# Residue replacements in a nanobody against a universal stress protein

The target is a nucleotide-binding universal stress protein of the UspA family, from Desulfovibrionaceae.

Target sequence, possibly a single domain: MKILMALDPFGDSKKVLDEAVRQAKSLNAMLTILAVAETFRDTEHDYAGLSGANEALFTQVRRKADAVKLEAIKHGVPPTVIVEAGPSPAQNILDWAEEEDADLIVMGHREKKGLDRFLLGSVTAKVIAHAQCSVFVVR

Starting nanobody, numbered sequentially along the chain: QVQLQESGGGLVQPGGSLRLSCAASGSISRFRQTGWYRQPPGKQREWVATIFRDGLKFYADSVKGRFAISRDNAKNTVYLQMNDLKPEDTAVYYCNAHLGSTESWGQGTQVTVSS

Folding the sequences together gives this model.
């Protein structure tokens, strides 16, 4: 049994982590935590400056993922933690879930910058629309 | 299971260069990412560089511009070219790889930069 937790690197991860841990314990499942640094492709307008921003973002996302790993260990569920980069975090999540035969995706309801409590974040909406497995959306 | 073995460590003067190799027992084209970490004396292991399956590369701020990660799929080997080495680069260097949800680590190779 494989559970994929999609970590929002800029949001409050506590509720999503608590649920992912609860599901992993209940199902006696392996937990993978995936965090994605949303990056931009190089263009003629975006030389060293944008590349530096992508690397700073990746480093920041890695630090957040490592902190969440420590929290999961404290709750008795040692996860595998993966940090990736790409222009579409939803695609990274979907690709990982398909390639690894994930049985369940656990993720948040909205992005940190969400507008309305009724709107799904764009990443979450895309994952729900295209996932081949069950998606547990944590509110 | 994939086995990883680092080599190429040693003693070098400040400003010198070393090339580390990480040989894999299986096809590295299957890895979603491979990378290098290092553990300085008395400190925690820290991330150094990552190369993804699509060739995208990321570096820690402390090594950016001095280190270069690369791979050779035909030789099942990942490299870390380390230039302009400084005493603070002294550490045991580990390669790691992610094959699915499984994380594999090498045994490490010592790099010492002496003033």
């Amino acid at each position: 049994m494989k559970i994929l937790m999609a970590l929002d690197p800029f949001g409050d991860s506590k509720k999503v982590l608590d649920e992912a841990v609860r599901q992993a314990k209940s199902l006696n499942a392996m937990l993978t935590i995936l965090a994605v640094a949303e990056t931009f492709r190089d263009t003629e307008h975006d030389y060293a400056g944008l590349s530096g921003a992508n690397e700073a973002l990746f480093t920041q996302v890695r630090r957040k993922a490592d902190a969440v790993k420590l929290e999961a260990i404290k709750h008795g569920v040692p996860p595998t933690v993966i940090v990736e980069a790409g222009p579409s975090p939803a695609q990274n999540i979907l690709d990982w879930a398909e390639e690894e035969d994930a049985d369940l995706i656990v993720m948040g309801h909205r992005e940190k910058k969400g507008l309305d409590r009724f709107l799904l974040g764009s990443v979450t909406a895309k994952v729900i629309a295209h996932a081949q497995c069950s998606v547990f959306v944590v509110r | 299971q994939v086995q990883l073995q680092e080599s190429g460590g040693g003693l070098v003067q400040p400003g010198g260069s070393l090339r580390l190799s990480c040989a894999a027992s299986g096809s590295i084209s299957r890895f979603r990412q491979t990378g290098w970490y290092r553990q300085p004396p008395g400190k925690q292991r820290e991330w150094v560089a990552t190369i993804f399956r699509d060739g995208l590369k990321f570096y820690a701020d402390s090594v950016k511009g001095r280190f270069a990660i690369s791979r050779d799929n035909a030789k099942n080997t990942v490299y870390l070219q380390m230039n302009d080495l400084k005493p603070e680069d002294t550490a045991v260097y580990y390669c790691n790889a992610h094959l699915g949800s499984t994380e594999s680590w090498g045994q490490g190779t010592q790099v010492t930069v002496s003033s």

Every structure and binding outcome described here is a computational prediction, not a measurement.

## The CDR1 and CDR2 loops

Step 1 makes two replacements in the nanobody, Arg32 to Gln in CDR1 and Phe52 to Leu in CDR2, and predicted affinity decreases. In the starting design, which is the first baseline, Arg32 forms salt bridges with target Glu84 and Glu99 and lies against target Trp96. Phe52 rests on target Phe58 and Glu84. Glutamine lacks arginine's charge and leucine lacks the aromatic ring, but the variant cannot be placed reliably on the target, and either change could be responsible.

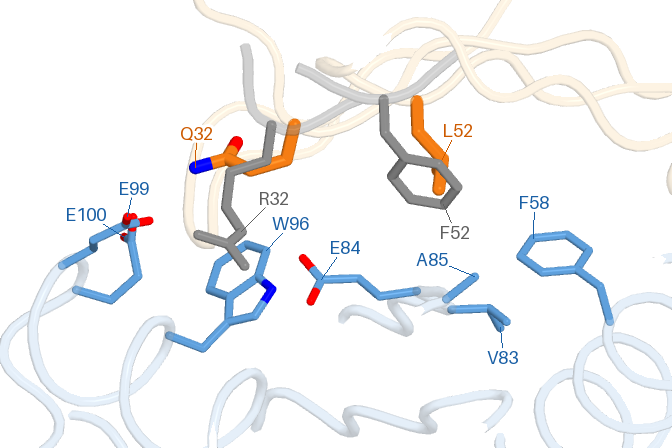
Arg32 to Gln and Phe52 to Leu, with old side chains gray, new ones orange, and target residues, including Phe58, Glu84, Trp96 and Glu99, blue. Only one of the repeated predictions is pictured each time, with dashes for its possible hydrogen bonds; the discussion ignores those that don't recur across predictions.

Step 2 replaces Ile28 with Val in CDR1, and predicted affinity is essentially unchanged. Neither side chain makes lasting contact with the target, so the baseline keeps Ile28.

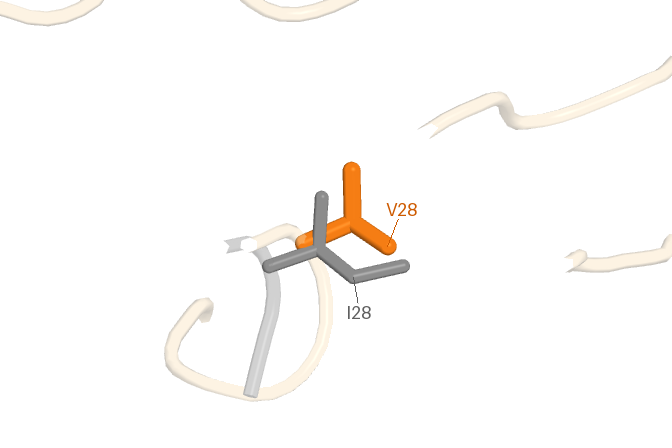
Ile28 to Val, with no target residue close enough to draw.

Step 3, Arg32 to Leu alone, is predicted to weaken binding greatly. No dependable binding mode remains. Leucine is hydrophobic enough to sit against target Trp96 but cannot pair with the neighboring glutamates, which suggests that this site needs arginine's combination of reach and positive charge.

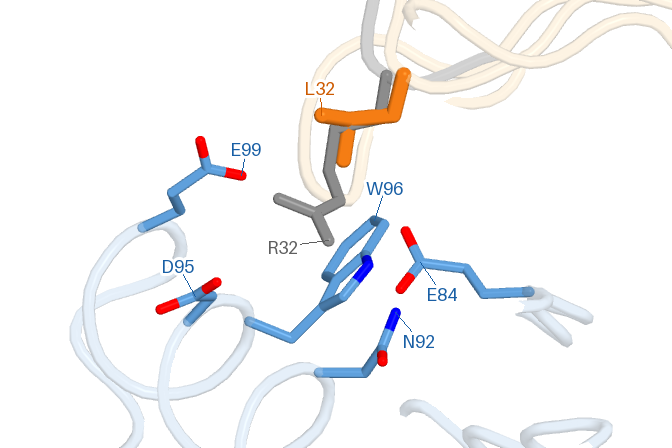
Arg32 to Leu, near target Glu84, Trp96 and Glu99.

Step 4 combines Arg32 to His with Phe52 to Trp, and predicted affinity falls sharply. The binder's placement is again uncertain. Histidine is shorter than arginine and mostly neutral, so it probably cannot sustain the salt bridges, while tryptophan may crowd target Phe58. The baseline stays.

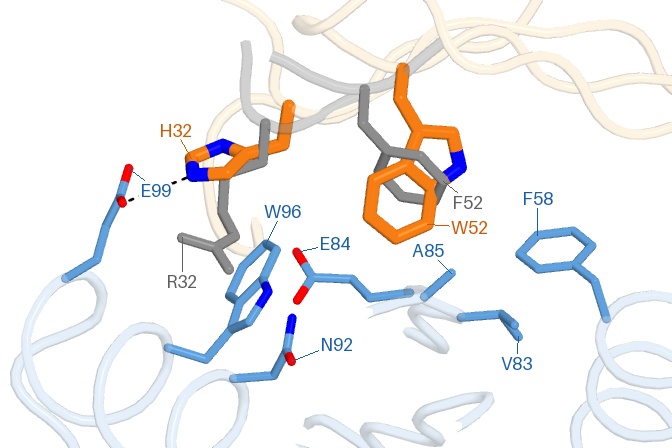
Arg32 to His and Phe52 to Trp, near target Phe58, Glu84, Trp96 and Glu99.

Step 5 pairs Phe52 to Leu with Phe58 to Tyr, both in CDR2, and predicted affinity increases. Leu52 only grazes target Val83 and Ala85. Tyr58 keeps the old ring's contacts with target Glu55, Phe58 and Ala85, but not Asn54. These contacts do not explain the gain, and neither replacement can be credited alone. Both enter the baseline, and the tolerance of Leu52 here points to the loss of Arg32 as the likelier problem in step 1.

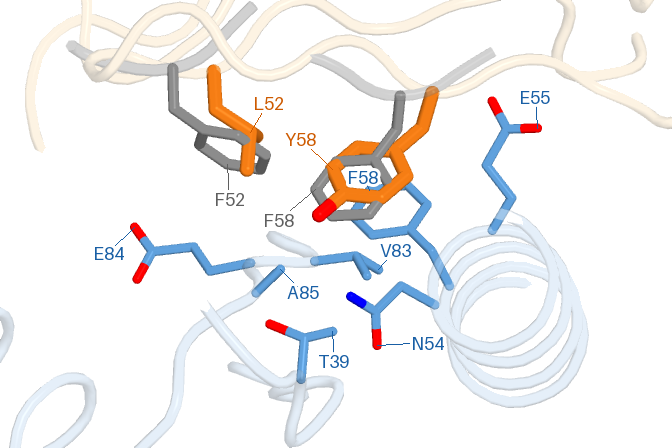
Phe52 to Leu and Phe58 to Tyr, near target Asn54, Glu55, Phe58, Val83 and Ala85.

## CDR3 and the neighboring loops

Step 6, Gln33 to Lys in CDR1 with Gly100 to Tyr in CDR3, is predicted to weaken binding substantially. Gln33 hydrogen-bonds to the backbone of target Val83, on a strand, while Gly100 just brushes target Trp96 and Glu100. Lysine may not reproduce that bond, and tyrosine may not fit where glycine does. The variant has no reliable placement to check either idea against, and it is dropped.

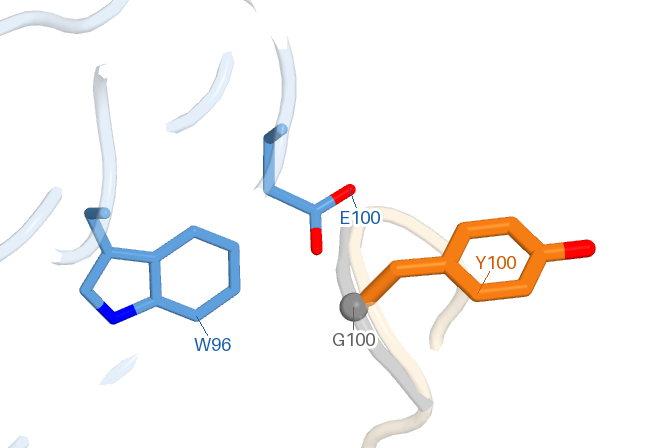
Gly100 to Tyr, overlaid on the earlier design's pose, near target Trp96 and Glu100.

Step 7 changes Thr102 to Asp in CDR3, with no appreciable effect on predicted affinity. Neither residue engages the target consistently, so the added charge has no evident partner. Thr102 stays.

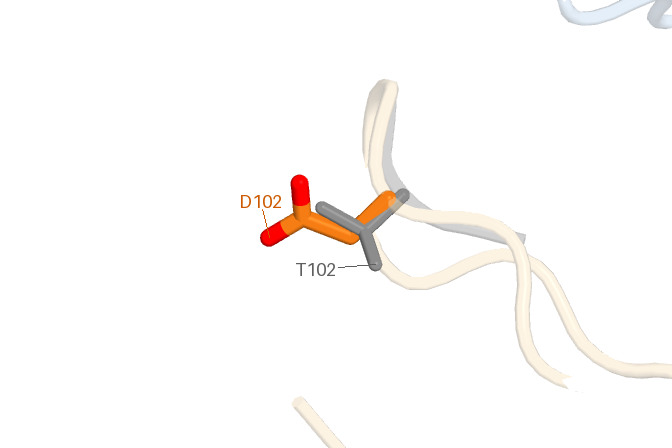
Thr102 to Asp, with no target residue within drawing range.

Step 8 brings together Leu52 to Phe, Tyr58 to Trp and Gly100 to Gln, and predicted affinity decreases steeply. The complex becomes uncertain. Since the starting design accommodates Phe52, suspicion falls more on the larger ring against target Glu55, Phe58 and Ala85, or on a side chain added beside target Trp96. None of the three is kept.

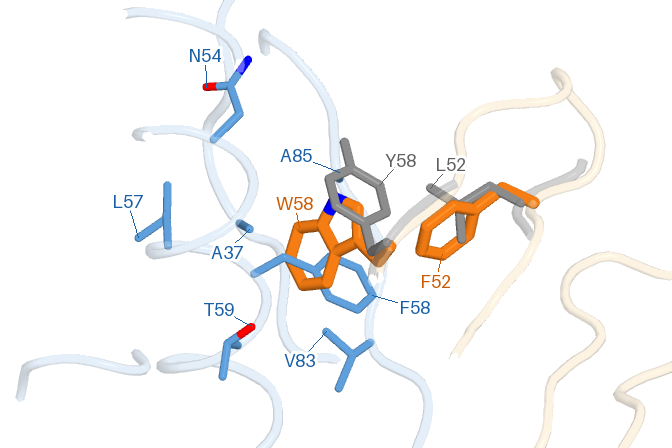
Leu52 to Phe and Tyr58 to Trp, overlaid on the earlier design's pose, near target Asn54, Phe58, Val83 and Ala85.

Step 9 makes Gln33 to Trp, Tyr58 to Phe and, in CDR3, His98 to Asn, and predicted binding is far weaker. No clear binding mode emerges. Phe58 merely restores the starting residue, so the likelier costs are Gln33's hydrogen bond to target Val83 and the contact of His98's ring with target Ile82. The baseline is unchanged.

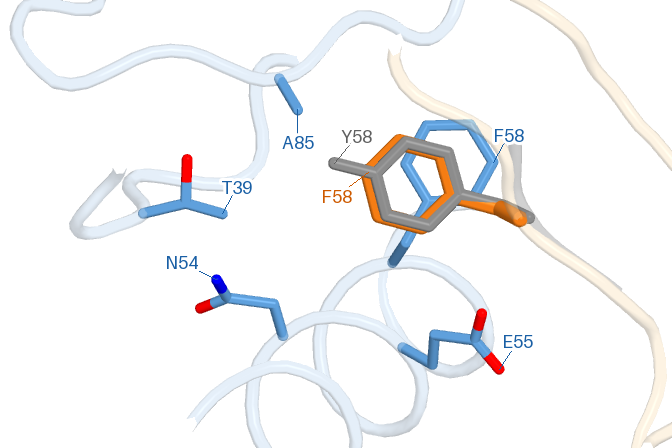
Tyr58 to Phe, near target Asn54, Glu55, Phe58 and Ala85.

Step 10 combines Lys57 to Glu in CDR2 with Ser101 to Met in CDR3, and predicted affinity holds steady. Position 57 only skims target Glu55 with either charge. Ser101 touches target Trp96 and makes backbone hydrogen bonds to target Thr80 and Glu100. Met101 keeps the Thr80 bond, loses the other, and spreads across target Lys2, Thr32, Trp96 and Glu100. The wider contact brings no net benefit, and neither replacement is adopted.

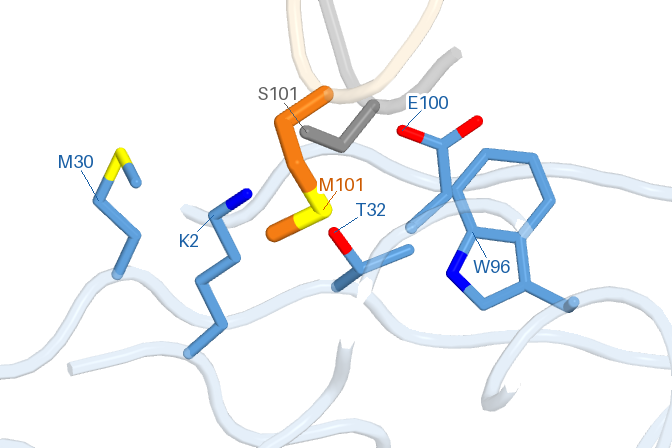
Ser101 to Met, near target Lys2, Thr32, Trp96 and Glu100.

Step 11 changes Ser101 to Gln and Glu103 to Arg, both in CDR3, and a large drop in predicted affinity follows. Glu103 forms a salt bridge with target Lys69, which arginine would turn into a meeting of like charges. That may be why the variant finds no settled position, although Gln101 could contribute. Both are discarded.

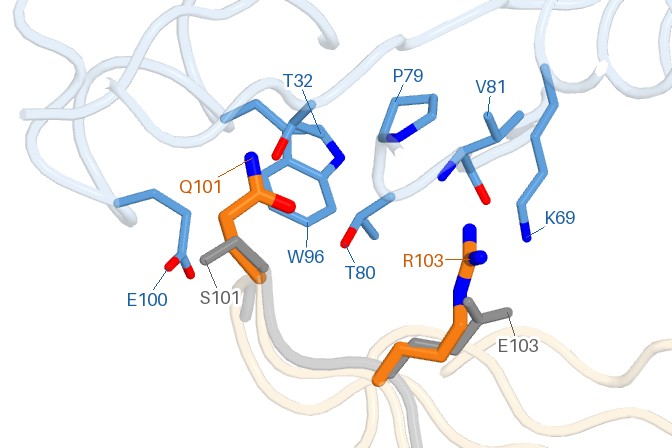
Ser101 to Gln and Glu103 to Arg, overlaid on the earlier design's pose, near target Lys69, Thr80, Trp96 and Glu100.

## CDR2 and the helix around target Phe58

Step 12, with Asp54 to Gly and Tyr58 to Ile in CDR2 plus His98 to Asn, is predicted to weaken binding markedly. It removes Asp54's salt bridge with target Arg41, puts a branched side chain where the ring meets the target helix, and again takes the ring away from target Ile82. The resulting complex is too uncertain to separate these effects, so the baseline stands.

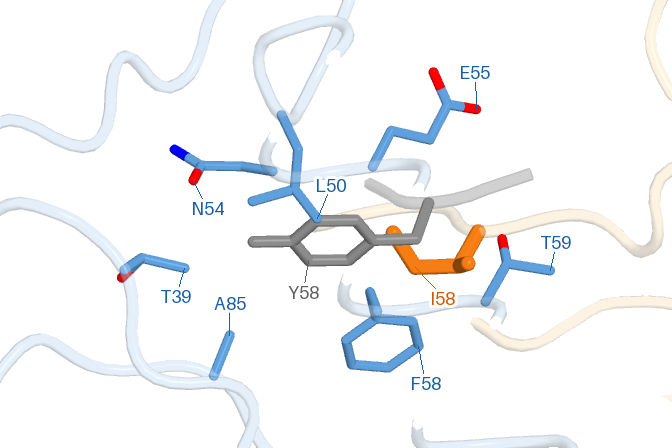
Tyr58 to Ile, near target Asn54, Glu55, Phe58, Thr59 and Ala85.

Step 13 makes Leu52 to Asn, Tyr59 to Trp and Glu103 to Ser, and predicted affinity decreases greatly. Asparagine brings a polar group close to target Val83 and Ala85, tryptophan enlarges a CDR2 residue that only lightly touches target Thr59, and serine cannot form the salt bridge with target Lys69. Any of these might account for the loss of a defined binding mode, and none is retained.

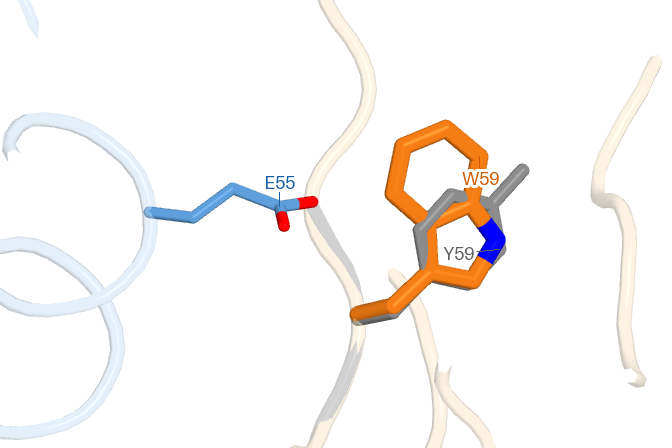
Tyr59 to Trp, overlaid on the earlier design's pose, near target Glu55.

Step 14 pairs Leu52 to Tyr with Glu103 to Asp, and binding is predicted to be much weaker. The variant cannot be positioned with confidence and is set aside. Tyrosine's hydroxyl may suit the nonpolar surroundings of target Val83 and Ala85 poorly. Aspartate keeps the negative charge but, being shorter, may not reach target Lys69.

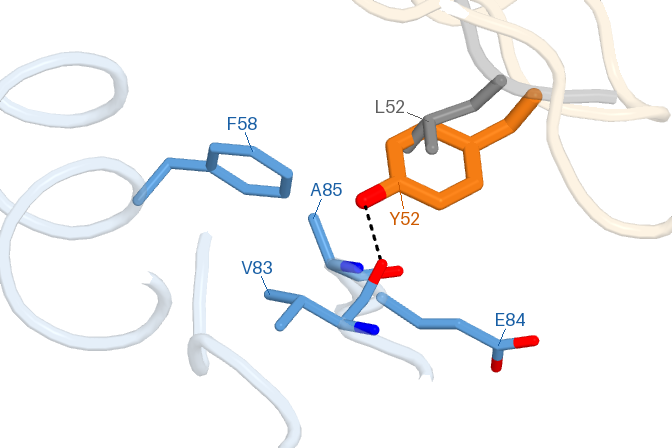
Leu52 to Tyr, near target Phe58, Val83, Glu84 and Ala85.

Step 15 stays within CDR2, with Thr50 to Ala, Arg53 to Leu and Tyr58 to Phe, and predicted affinity drops sharply. Thr50 leans on target Phe58, and Arg53 forms a salt bridge with target Glu99. Trimming the first and neutralizing the second plausibly explain the poorly defined complex, though neither is tested alone. The baseline remains that of step 5.

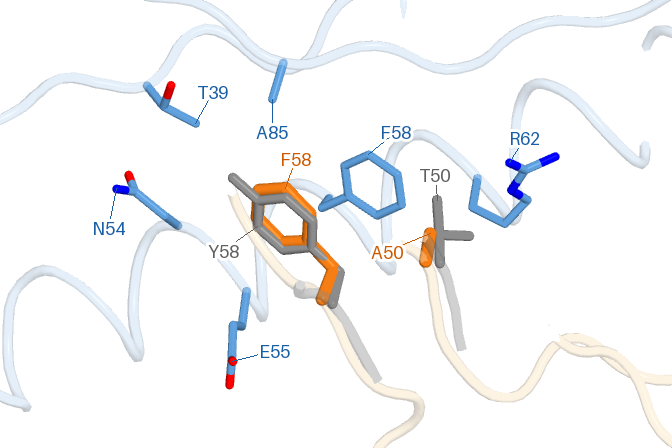
Thr50 to Ala and Tyr58 to Phe, near target Glu55, Phe58, Arg62 and Ala85.

## Around target Ile82 and Trp96

Step 16, Ser101 to Pro, leaves predicted affinity about the same. Proline keeps the backbone hydrogen bond to target Thr80 and trades serine's contacts with target Trp96 and Glu100 for target Lys2 and Met30. Position 101 appears able to settle in several ways, and the baseline keeps serine.

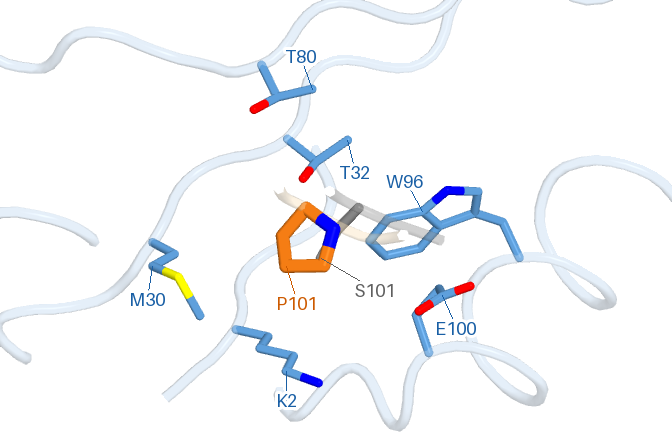
Ser101 to Pro, near target Lys2, Met30, Thr80, Trp96 and Glu100.

Step 17, His98 to Phe, is predicted to strengthen binding. Histidine contacts target Ile82, whereas phenylalanine covers both Ile82 and Thr80 on the same strand. A fully nonpolar ring probably suits this surface better than a polar one. The binder's Arg32 also gains contact with target Ile82, while its Asp54 loses the salt bridge to target Arg41, which therefore seems dispensable. Phe98 joins the baseline.

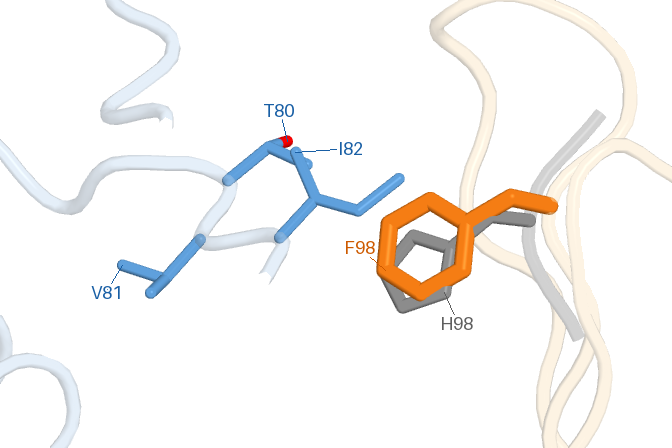
His98 to Phe, near target Thr80, Val81 and Ile82.

Step 18 combines Ile28 to Val, Tyr58 to Pro and Ser101 to Ala, and predicted affinity increases. Val28 remains out of steady contact, as in step 2. Pro58 retains target Glu55 and Phe58 but gives up Ala85, and its rigid ring may help shape CDR2. Ala101 lies against target Trp96, Glu99 and Glu100, without serine's backbone hydrogen bond to Glu100.

Elsewhere, the binder's Leu56 now meets target Ser51 and its Phe98 reaches target Trp96. Arg32 loses its contact with target Ile82 and its salt bridge with target Glu99, and Leu52 leaves target Ala85. The gain cannot be assigned to any one replacement, and all three are kept.

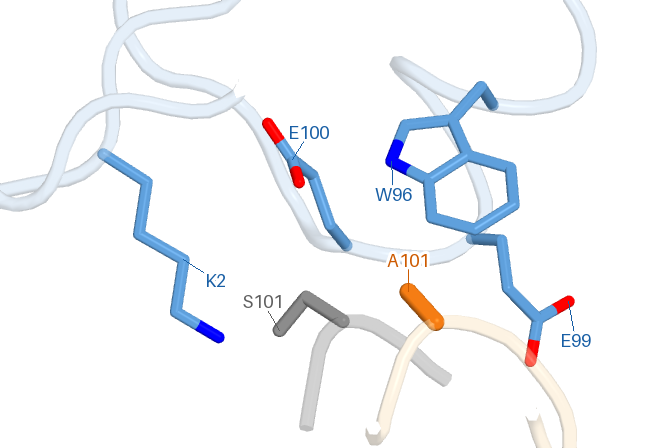
Ser101 to Ala, near target Lys2, Trp96, Glu99 and Glu100.

## The whole interface

The step 18 design is the best overall, carrying Val28, Leu52, Pro58, Phe98 and Ala101. Its interface is modelled with confidence, and its predicted affinity is far higher than that of the starting nanobody.

Final sequence: QVQLQESGGGLVQPGGSLRLSCAASGSVSRFRQTGWYRQPPGKQREWVATILRDGLKPYADSVKGRFAISRDNAKNTVYLQMNDLKPEDTAVYYCNAFLGATESWGQGTQVTVSS

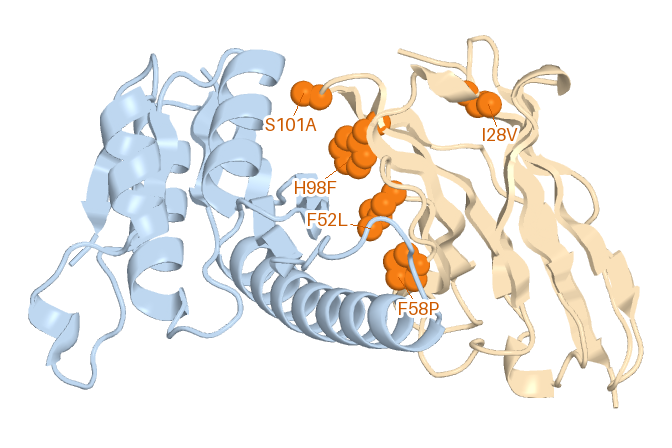
The final complex, with the target pale blue, the binder pale orange, and side chains that differ from the start as orange spheres.

## What this target wants from a binder

The predictions favor a long, positively charged side chain at binder position 32, where arginine pairs with target Glu84 and lies against Trp96. Along the target's strand, they favor a nonpolar aromatic ring at 98, with phenylalanine covering target Thr80 and Ile82 and reaching Trp96. Gln33 contacts target Ile82 and hydrogen-bonds to the backbone of Val83, and is best retained, although it is never replaced alone.

On the helix, the predictions favor surrounding target Phe58 with nonpolar side chains: the binder's Trp47, Leu52 and Pro58. Position 58 need not be aromatic. The binder's Tyr37 hydrogen-bonds to target Arg62, its Tyr59 makes a backbone hydrogen bond to target Thr59, and its Leu56 touches target Ser51. Alanine suffices at 101, while the replacements tried at 28, 57 and 102 show little sign of mattering.

The clearest thing to avoid is losing Arg32. More tentatively, because the evidence comes from combined replacements, the predictions disfavor tryptophan or polar residues at 52, tryptophan or isoleucine at 58, asparagine at 98, large side chains in place of Gly100, and changes to Thr50, Arg53 or Glu103.